# Designing a minibinder for 8-oxo-dGTP diphosphatase

The target is 8-oxo-dGTP diphosphatase from Eubacteriales.

Target sequence: MEMTTLCYIEKDDCYLMLHRVSKKNDVNKDKWIGVGGHFEKDETPEECLLREVKEETGLTLTSYQFRGIVTFISDKVGHAEYMCLYTADGYEGEMISCDEGTLEWVPKKDIYQLNLWEGDRIFHRLIAENAPFFSLKLRYEGDVLVEAKLNGQPV

Starting binder sequence: GDDDDALERLISRVFSAAQEAGGDPEEFRRKIRALLQEARENADDDDDEEALRFLEMVMQAMYQNMQQQQQQKKQ

This is the structural model for those sequences.
Amino acid sequence: MEMTTLCYIEKDDCYLMLHRVSKKNDVNKDKWIGVGGHFEKDETPEECLLREVKEETGLTLTSYQFRGIVTFISDKVGHAEYMCLYTADGYEGEMISCDEGTLEWVPKKDIYQLNLWEGDRIFHRLIAENAPFFSLKLRYEGDVLVEAKLNGQPV
Amino acid sequence: GDDDDALERLISRVFSAAQEAGGDPEEFRRKIRALLQEARENADDDDDEEALRFLEMVMQAMYQNMQQQQQQKKQ
């Protein structure tokens, strides 16, 4: 199994979105996602969050909120990925270039027009509704969402 | 189906306990204590131990978040 963080940084009713265009063998190629990455050995979720955001954006988070766990399962990947999902409404520093893709501030109302993973639309709605901590299972075959469970219940 | 991932099912039980605790971090800790004990007793290989460590980290992060929200309400 793999453990990761995923963070949507907020500013002026925008999210900082990462358009994954740089790597040829990226399962997220051409998708728009949040900032995040894999845990290193013995990291807590917050330690991974802060390190990955700093590495990918140059920003130091000062205020963030744990939203839930997103379990990503794909027929293209041999193991489940457990993503610790965060939003962040406070940061310091200036953005740098990201070598995984292009970082863009996208208005929250416009994110649903982007090439998202279909299941990400579910948790973006949950975040917008200020839902309490959630567990969201998303199973894909290719780019097709074939199963979604919210807190153990099909959706 | 439903047998795809025992860790996902445990995580869902933890999140249900958080909902039942109503944002009270001490109620959350009480509700998950038995679940954590059960998971420790049933862990029998390296994959189970890795899953348990992740679950514990998630529980700790949830607990800390509840404490911060409770402290903000007191201010």

All structures and outcomes here are computed, and none has been measured experimentally.

## 1. Position 50

The starting binder is the first incumbent, the best design so far. What happens if we change its glutamate 50 to threonine?

Prediction: The modelled interface is essentially unchanged, and the incumbent stays. Both side chains rest against the target's Met1 from the binder's third helix, so this contact seems not to need a negative charge.

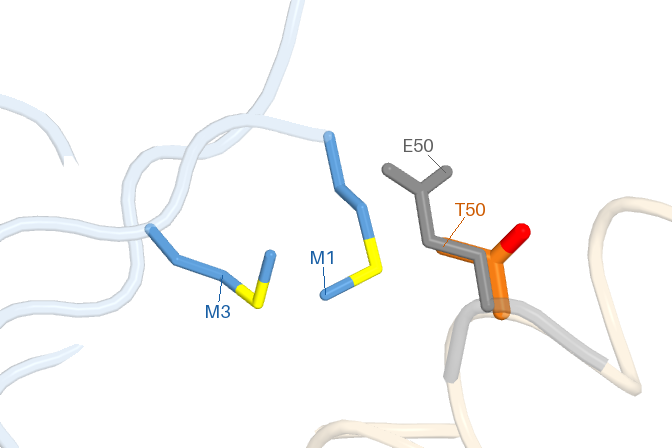
Glutamate 50 to threonine beside target Met1 and Met3, with the old side chain gray, the new one orange and target residues blue. Throughout, dashed lines are the polar contacts of just the one model drawn; the description keeps to bonds found in a majority of the models.

## 2. Positions 15 and 68

What follows from changing phenylalanine 15 to histidine and glutamine 68 to arginine?

Prediction: The modelled interface improves greatly, and this design becomes the incumbent. In the first helix, Phe15 lies against the target's Gly68, Ile69 and Phe133 through Ser135. His15 keeps a ring but adds polar nitrogens, hydrogen bonding to target Asn151 and the backbone of Phe133.

In the third helix, Gln68 has no lasting partner, whereas the positive Arg68 forms a salt bridge with target Glu46 and leans on Tyr64. The binder's Ile11, Ser12 and Val14 also gain contacts. Either edit, or both, could account for the gain.

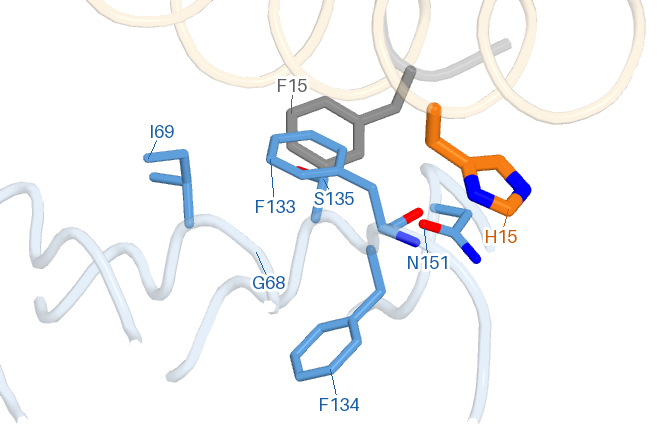
Phenylalanine 15 to histidine, with target Gly68, Ile69, Phe133, Phe134, Ser135 and Asn151.

## 3. Positions 57 and 65

How does the binder respond to methionine 57 to histidine with asparagine 65 to glutamine?

Prediction: The design is level with the incumbent, and neither edit is kept. His57 retains target Pro45 and trades Phe39 for Thr44, while the binder's Phe54 picks up Phe39. Gln65 carries an amide, as Asn65 does, and preserves the hydrogen bond to the backbone of target Phe66, which may explain the tolerance.

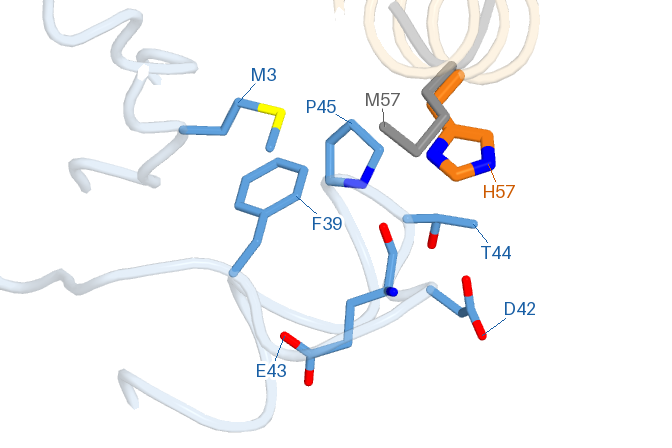
Methionine 57 to histidine, with target Phe39, Thr44, Pro45 and their neighbors.

## 4. Position 61

What is the effect of alanine 61 to glycine?

Prediction: This edit is computed to be strongly unfavorable and is discarded. The methyl group of Ala61 sits against the target's Pro45 and Phe66, while Gly61 only grazes Glu46 and Phe66. The binder's Ile11 and Ser12 lose contacts too. Removing the methyl probably leaves a gap, and glycine's flexibility may also weaken the third helix.

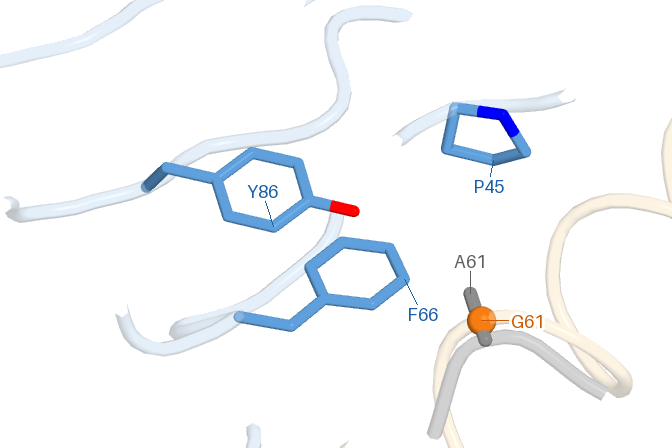
Alanine 61 to glycine, with target Pro45, Phe66 and Tyr86.

## 5. Positions 8 and 61

Suppose we change glutamate 8 to aspartate and alanine 61 to leucine. What then?

Prediction: The modelled interface deteriorates, so the incumbent stands. Asp8 still meets target Lys137, and Leu61 still meets Pro45 and Phe66. Elsewhere the binder's Ile11, Ser12 and Val14 lose contacts as His15, Phe54 and Val58 gain some. The bulkier leucine may nudge the helices out of place, but the shorter acid could also contribute.

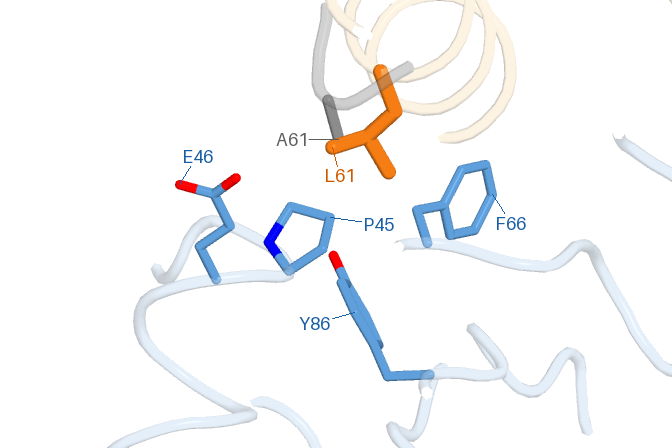
Alanine 61 to leucine, with target Pro45, Glu46, Phe66 and Tyr86.

## 6. Position 69

Does changing glutamine 69 to histidine make a difference?

Prediction: The computed effect is neutral, and the edit is left behind. The binder's Gln69, in the third helix, only brushes the target's Gln65, and His69 finds no steady partner. There seems to be little here to lose.

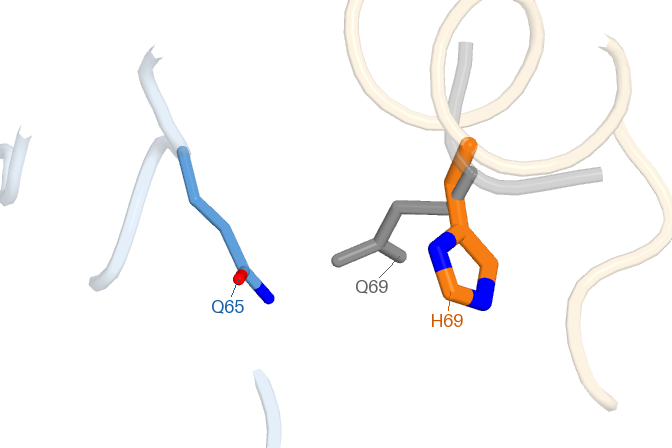
Glutamine 69 to histidine, near target Gln65.

## 7. Positions 7 and 50

Where do leucine 7 to isoleucine and glutamate 50 to leucine take us?

Prediction: The modelled interface deteriorates sharply, and both edits are dropped. Leu7, in the first helix, touches target Met1 and Tyr82, but Ile7 keeps only Tyr82. Leu50 scarcely reaches Met1, so both positions loosen around the same residue. The salt bridge from binder Asp5 to target Lys137 also disappears.

Since threonine is tolerated at 50, suspicion falls on isoleucine, which branches closer to the backbone than leucine. This pair cannot settle the matter, however.

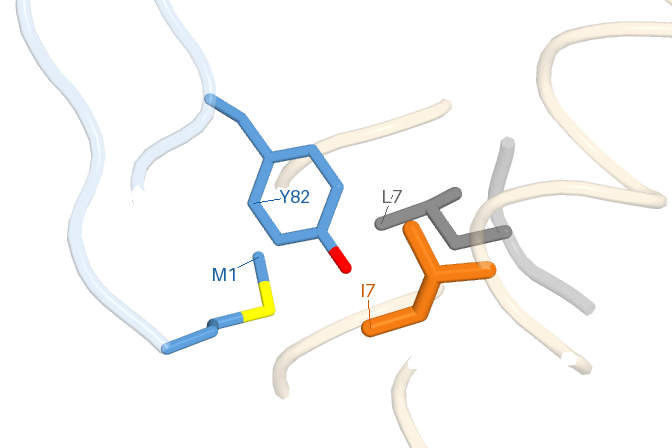
Leucine 7 to isoleucine, with target Met1 and Tyr82.

## 8. Position 11

What should we expect from isoleucine 11 to valine?

Prediction: The edit is computed to be unfavorable and is not kept. From the first helix, Ile11 spans the target's Ile69, Tyr82 and Ser135. Valine, one carbon smaller, reaches only Ile69. Both are hydrophobic, so the loss probably comes from filling the space less completely.

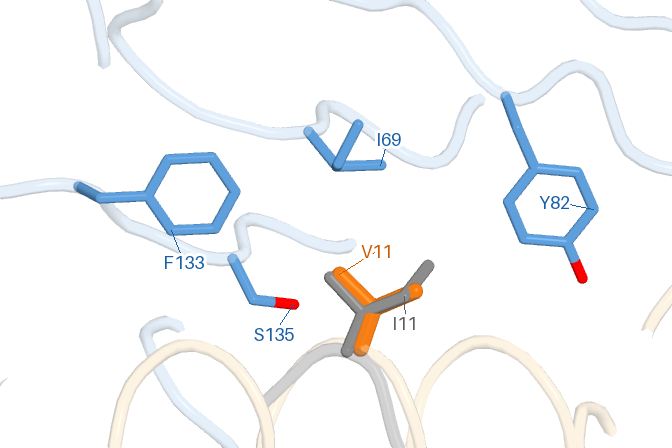
Isoleucine 11 to valine, with target Ile69, Tyr82, Phe133 and Ser135.

## 9. Positions 61 and 68

How do alanine 61 to serine and arginine 68 to tyrosine fare together?

Prediction: The pair is computed to be highly unfavorable, and the incumbent remains. Ser61 gains a hydrogen bond to target Glu46 and keeps Phe66, but lets go of Pro45. The uncharged Tyr68 cannot replace arginine's salt bridge to Glu46 and makes no stable contact. Between them, binder Asn65 loses its hydrogen bond to the Phe66 backbone. The new bond evidently falls short of compensating, though we cannot divide the cost between the edits.

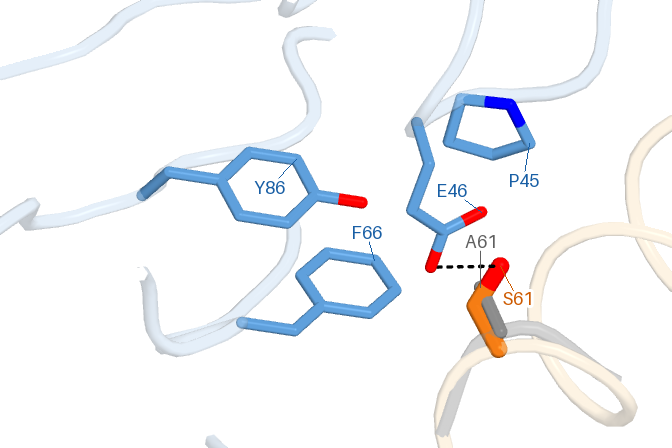
Alanine 61 to serine, with target Pro45, Glu46, Phe66 and Tyr86.

## 10. Positions 51 and 69

What comes of alanine 51 to serine with glutamine 69 to leucine?

Prediction: The modelled interface holds steady, and neither edit is adopted. Before and after, binder position 51 just skims target Met1, and position 69 just skims target Gln65. Polarity appears to matter little at such marginal contacts.

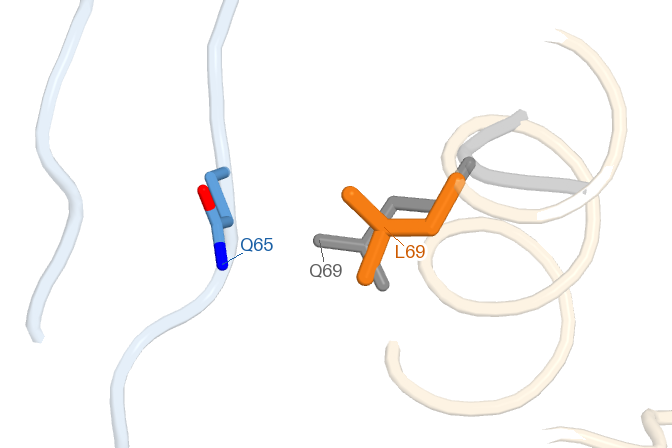
Glutamine 69 to leucine, near target Gln65.

## 11. Position 8

And if we change glutamate 8 to glutamine?

Prediction: The design comes out about even with the incumbent, which stays. Gln8 remains against target Lys137 and adds hydrogen bonds to Thr71 and Ser135, while binder Asp4 gains one to Tyr82. Losing a negative charge near the lysine may offset these additions. More hydrogen bonds do not automatically make a better design.

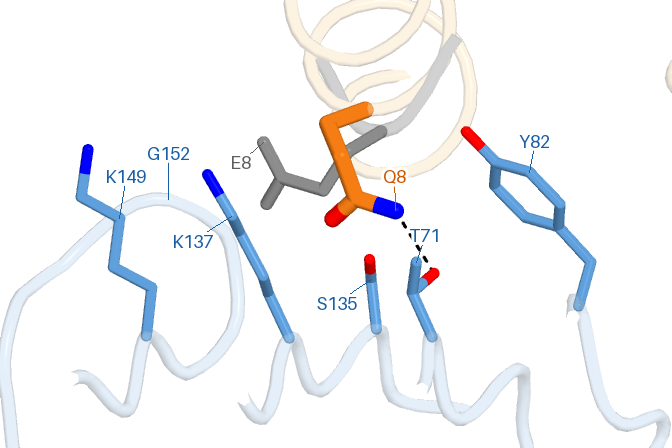
Glutamate 8 to glutamine, with target Thr71, Ser135, Lys137 and nearby residues.

## 12. Position 62

What does methionine 62 to glutamine do?

Prediction: The modelled interface improves, and this design takes over as the incumbent. Like methionine, Gln62 lies between the third helix and the target's Phe66 and Phe133. The differences appear elsewhere: binder Ile11 and His15 now press on Phe133, and Phe54 reaches Ile69. Glutamine, similar in length but polar at its tip, may let the helices settle more closely, although its own contacts do not explain the gain.

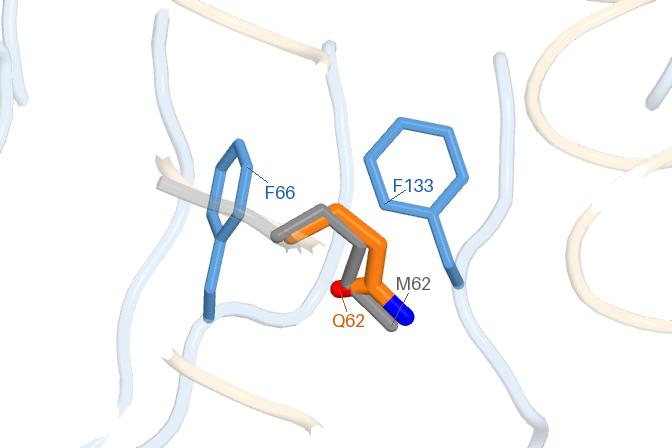
Methionine 62 to glutamine, with target Phe66 and Phe133.

## 13. Positions 54 and 58

What is the result of phenylalanine 54 to leucine with valine 58 to isoleucine?

Prediction: These edits are computed to be unfavorable, and both are set aside. In the third helix, the Phe54 ring covers target Met1, Met3, Ile69, Tyr82 and Cys84, whereas Leu54 holds only the methionines. Ile58 keeps Phe66 and Ile69 but exchanges Phe133 for Met3. Losing the broad ring on this hydrophobic patch is the likelier cause, though the edits arrive together.

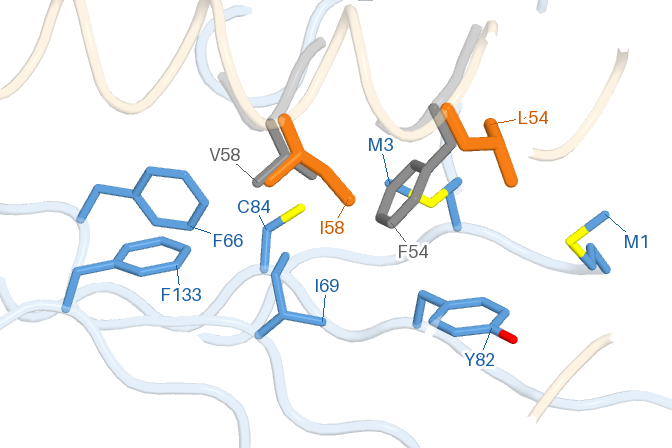
Phenylalanine 54 to leucine and valine 58 to isoleucine, with target Met1, Met3, Phe66, Ile69, Tyr82, Cys84 and Phe133.

## 14. Positions 61 and 65

What happens when alanine 61 to glycine is paired with asparagine 65 to serine?

Prediction: The modelled interface deteriorates severely, and the incumbent is retained. The binder shifts on the target, with Gly61 losing Pro45 and hardly touching Phe66 or Phe133. Asn65 lies against target Gln65 and Phe66 and bonds to the Phe66 backbone, but the shorter Ser65 bonds to the Phe133 backbone instead. Glycine alone is very costly in design 4, so it may be enough to explain this result.

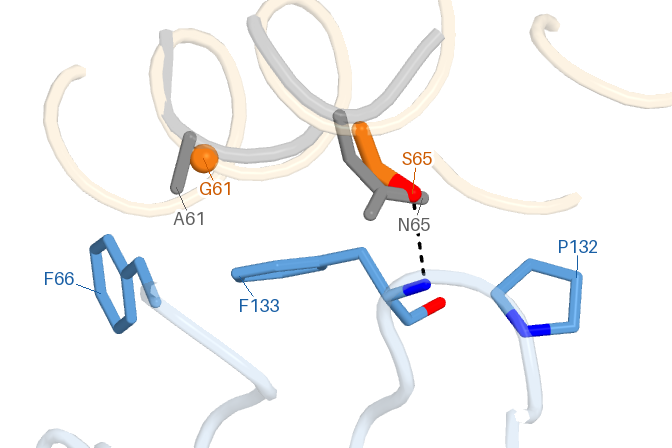
Asparagine 65 to serine and alanine 61 to glycine, with the old binder laid onto the new pose beside target Phe66, Pro132 and Phe133.

## 15. Positions 15 and 62

How does the design fare with histidine 15 to threonine and glutamine 62 to phenylalanine?

Prediction: The combination is computed to be unfavorable and is not carried forward. Thr15 lies along target Phe133 through Ser135 and still bonds to Asn151, but lacks histidine's bond to the Phe133 backbone. Phe62 meets the same target rings as Gln62, yet binder Ile11 and Val14 lose touch with Phe133. The missing bond, crowding by the new ring, or both could be responsible.

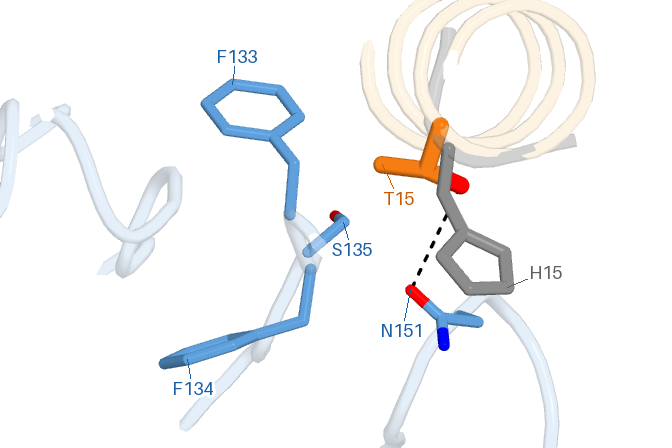
Histidine 15 to threonine, with target Phe133, Phe134, Ser135 and Asn151.

## 16. Positions 1 and 58

What do we get from glycine 1 to serine with valine 58 to isoleucine?

Prediction: The modelled interface is no better or worse, so the incumbent stays. Position 1, in the binder's opening loop, has no persistent contact either way. Ile58 keeps target Phe66 and Ile69 while giving up Phe133. Its apparent tolerance here strengthens the inference that replacing Phe54 causes the loss in design 13.

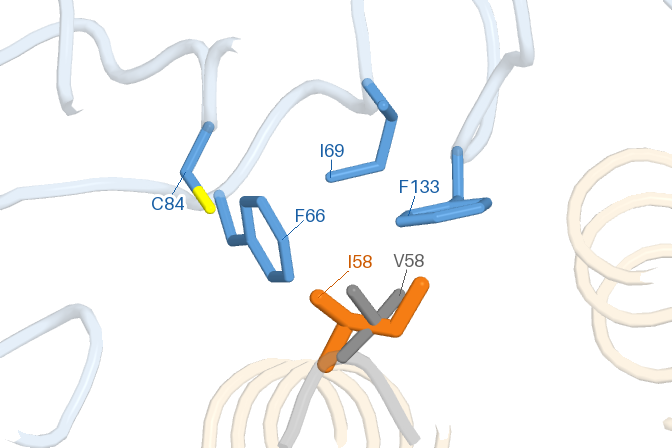
Valine 58 to isoleucine, with target Phe66, Ile69, Cys84 and Phe133.

## 17. Position 50

What happens with glutamate 50 to arginine?

Prediction: The charge reversal is computed to be neutral and is not adopted. Arg50 rests on target Met1 just as Glu50 does. With threonine also tolerated, charge seems unimportant to this contact.

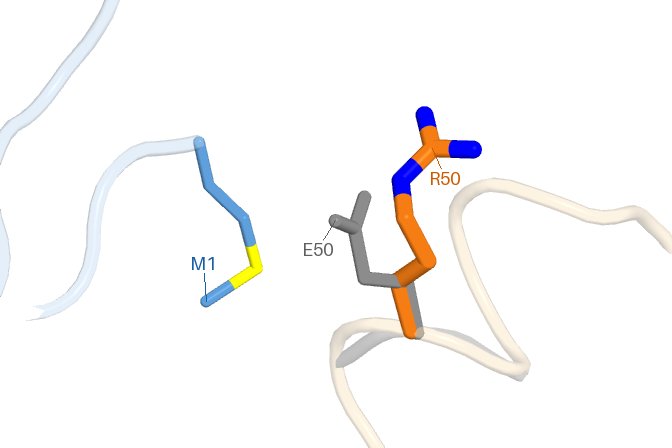
Glutamate 50 to arginine, beside target Met1.

## What this target wants from a binder

Design 12 is the best overall. It carries phenylalanine 15 to histidine, glutamine 68 to arginine and methionine 62 to glutamine. Its interface is confidently modelled and is predicted to be far better than the starting one.

Final binder sequence: GDDDDALERLISRVHSAAQEAGGDPEEFRRKIRALLQEARENADDDDDEEALRFLEMVMQAQYQNMQRQQQQKKQ

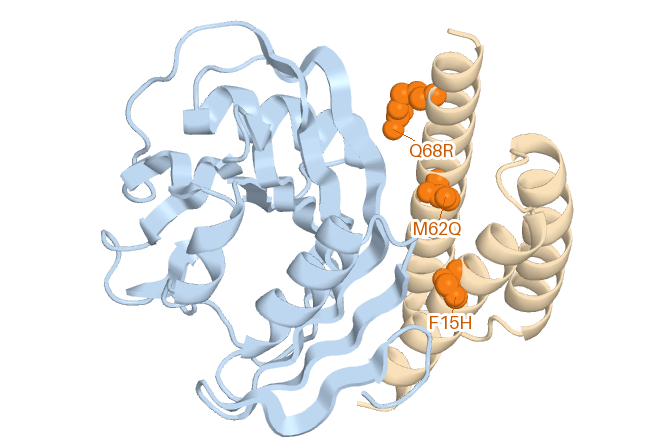
The final complex, with the target pale blue, the binder pale orange and side chains that differ from the start as orange spheres.

The predictions favor a closely fitted hydrophobic center formed by the binder's first and third helices. Ile11 supplies the reach to cover target Ile69 and Tyr82, and Ala61 a small methyl group against Pro45 and Phe66. Paired edits also support an aromatic ring at binder position 54 and, less certainly, leucine at 7. Position 58 accepts valine or isoleucine.

Around that center, the predictions favor well-placed polar groups: His15 bonding to target Asn151 and the Phe133 backbone, and Arg68 pairing with Glu46, although their benefit is seen only jointly. Glutamine is preferred to methionine at binder position 62, and an amide at 65 preserves the bond to the target's Phe66 backbone. Binder positions 1, 51 and 69 appear permissive, and 50 accepts either charge.

The computed results argue against shrinking the binder's Ile11 or Phe54, giving up the Arg68 salt bridge, and replacing Ala61. Every design that alters that alanine fares worse, and glycine there is very costly even on its own.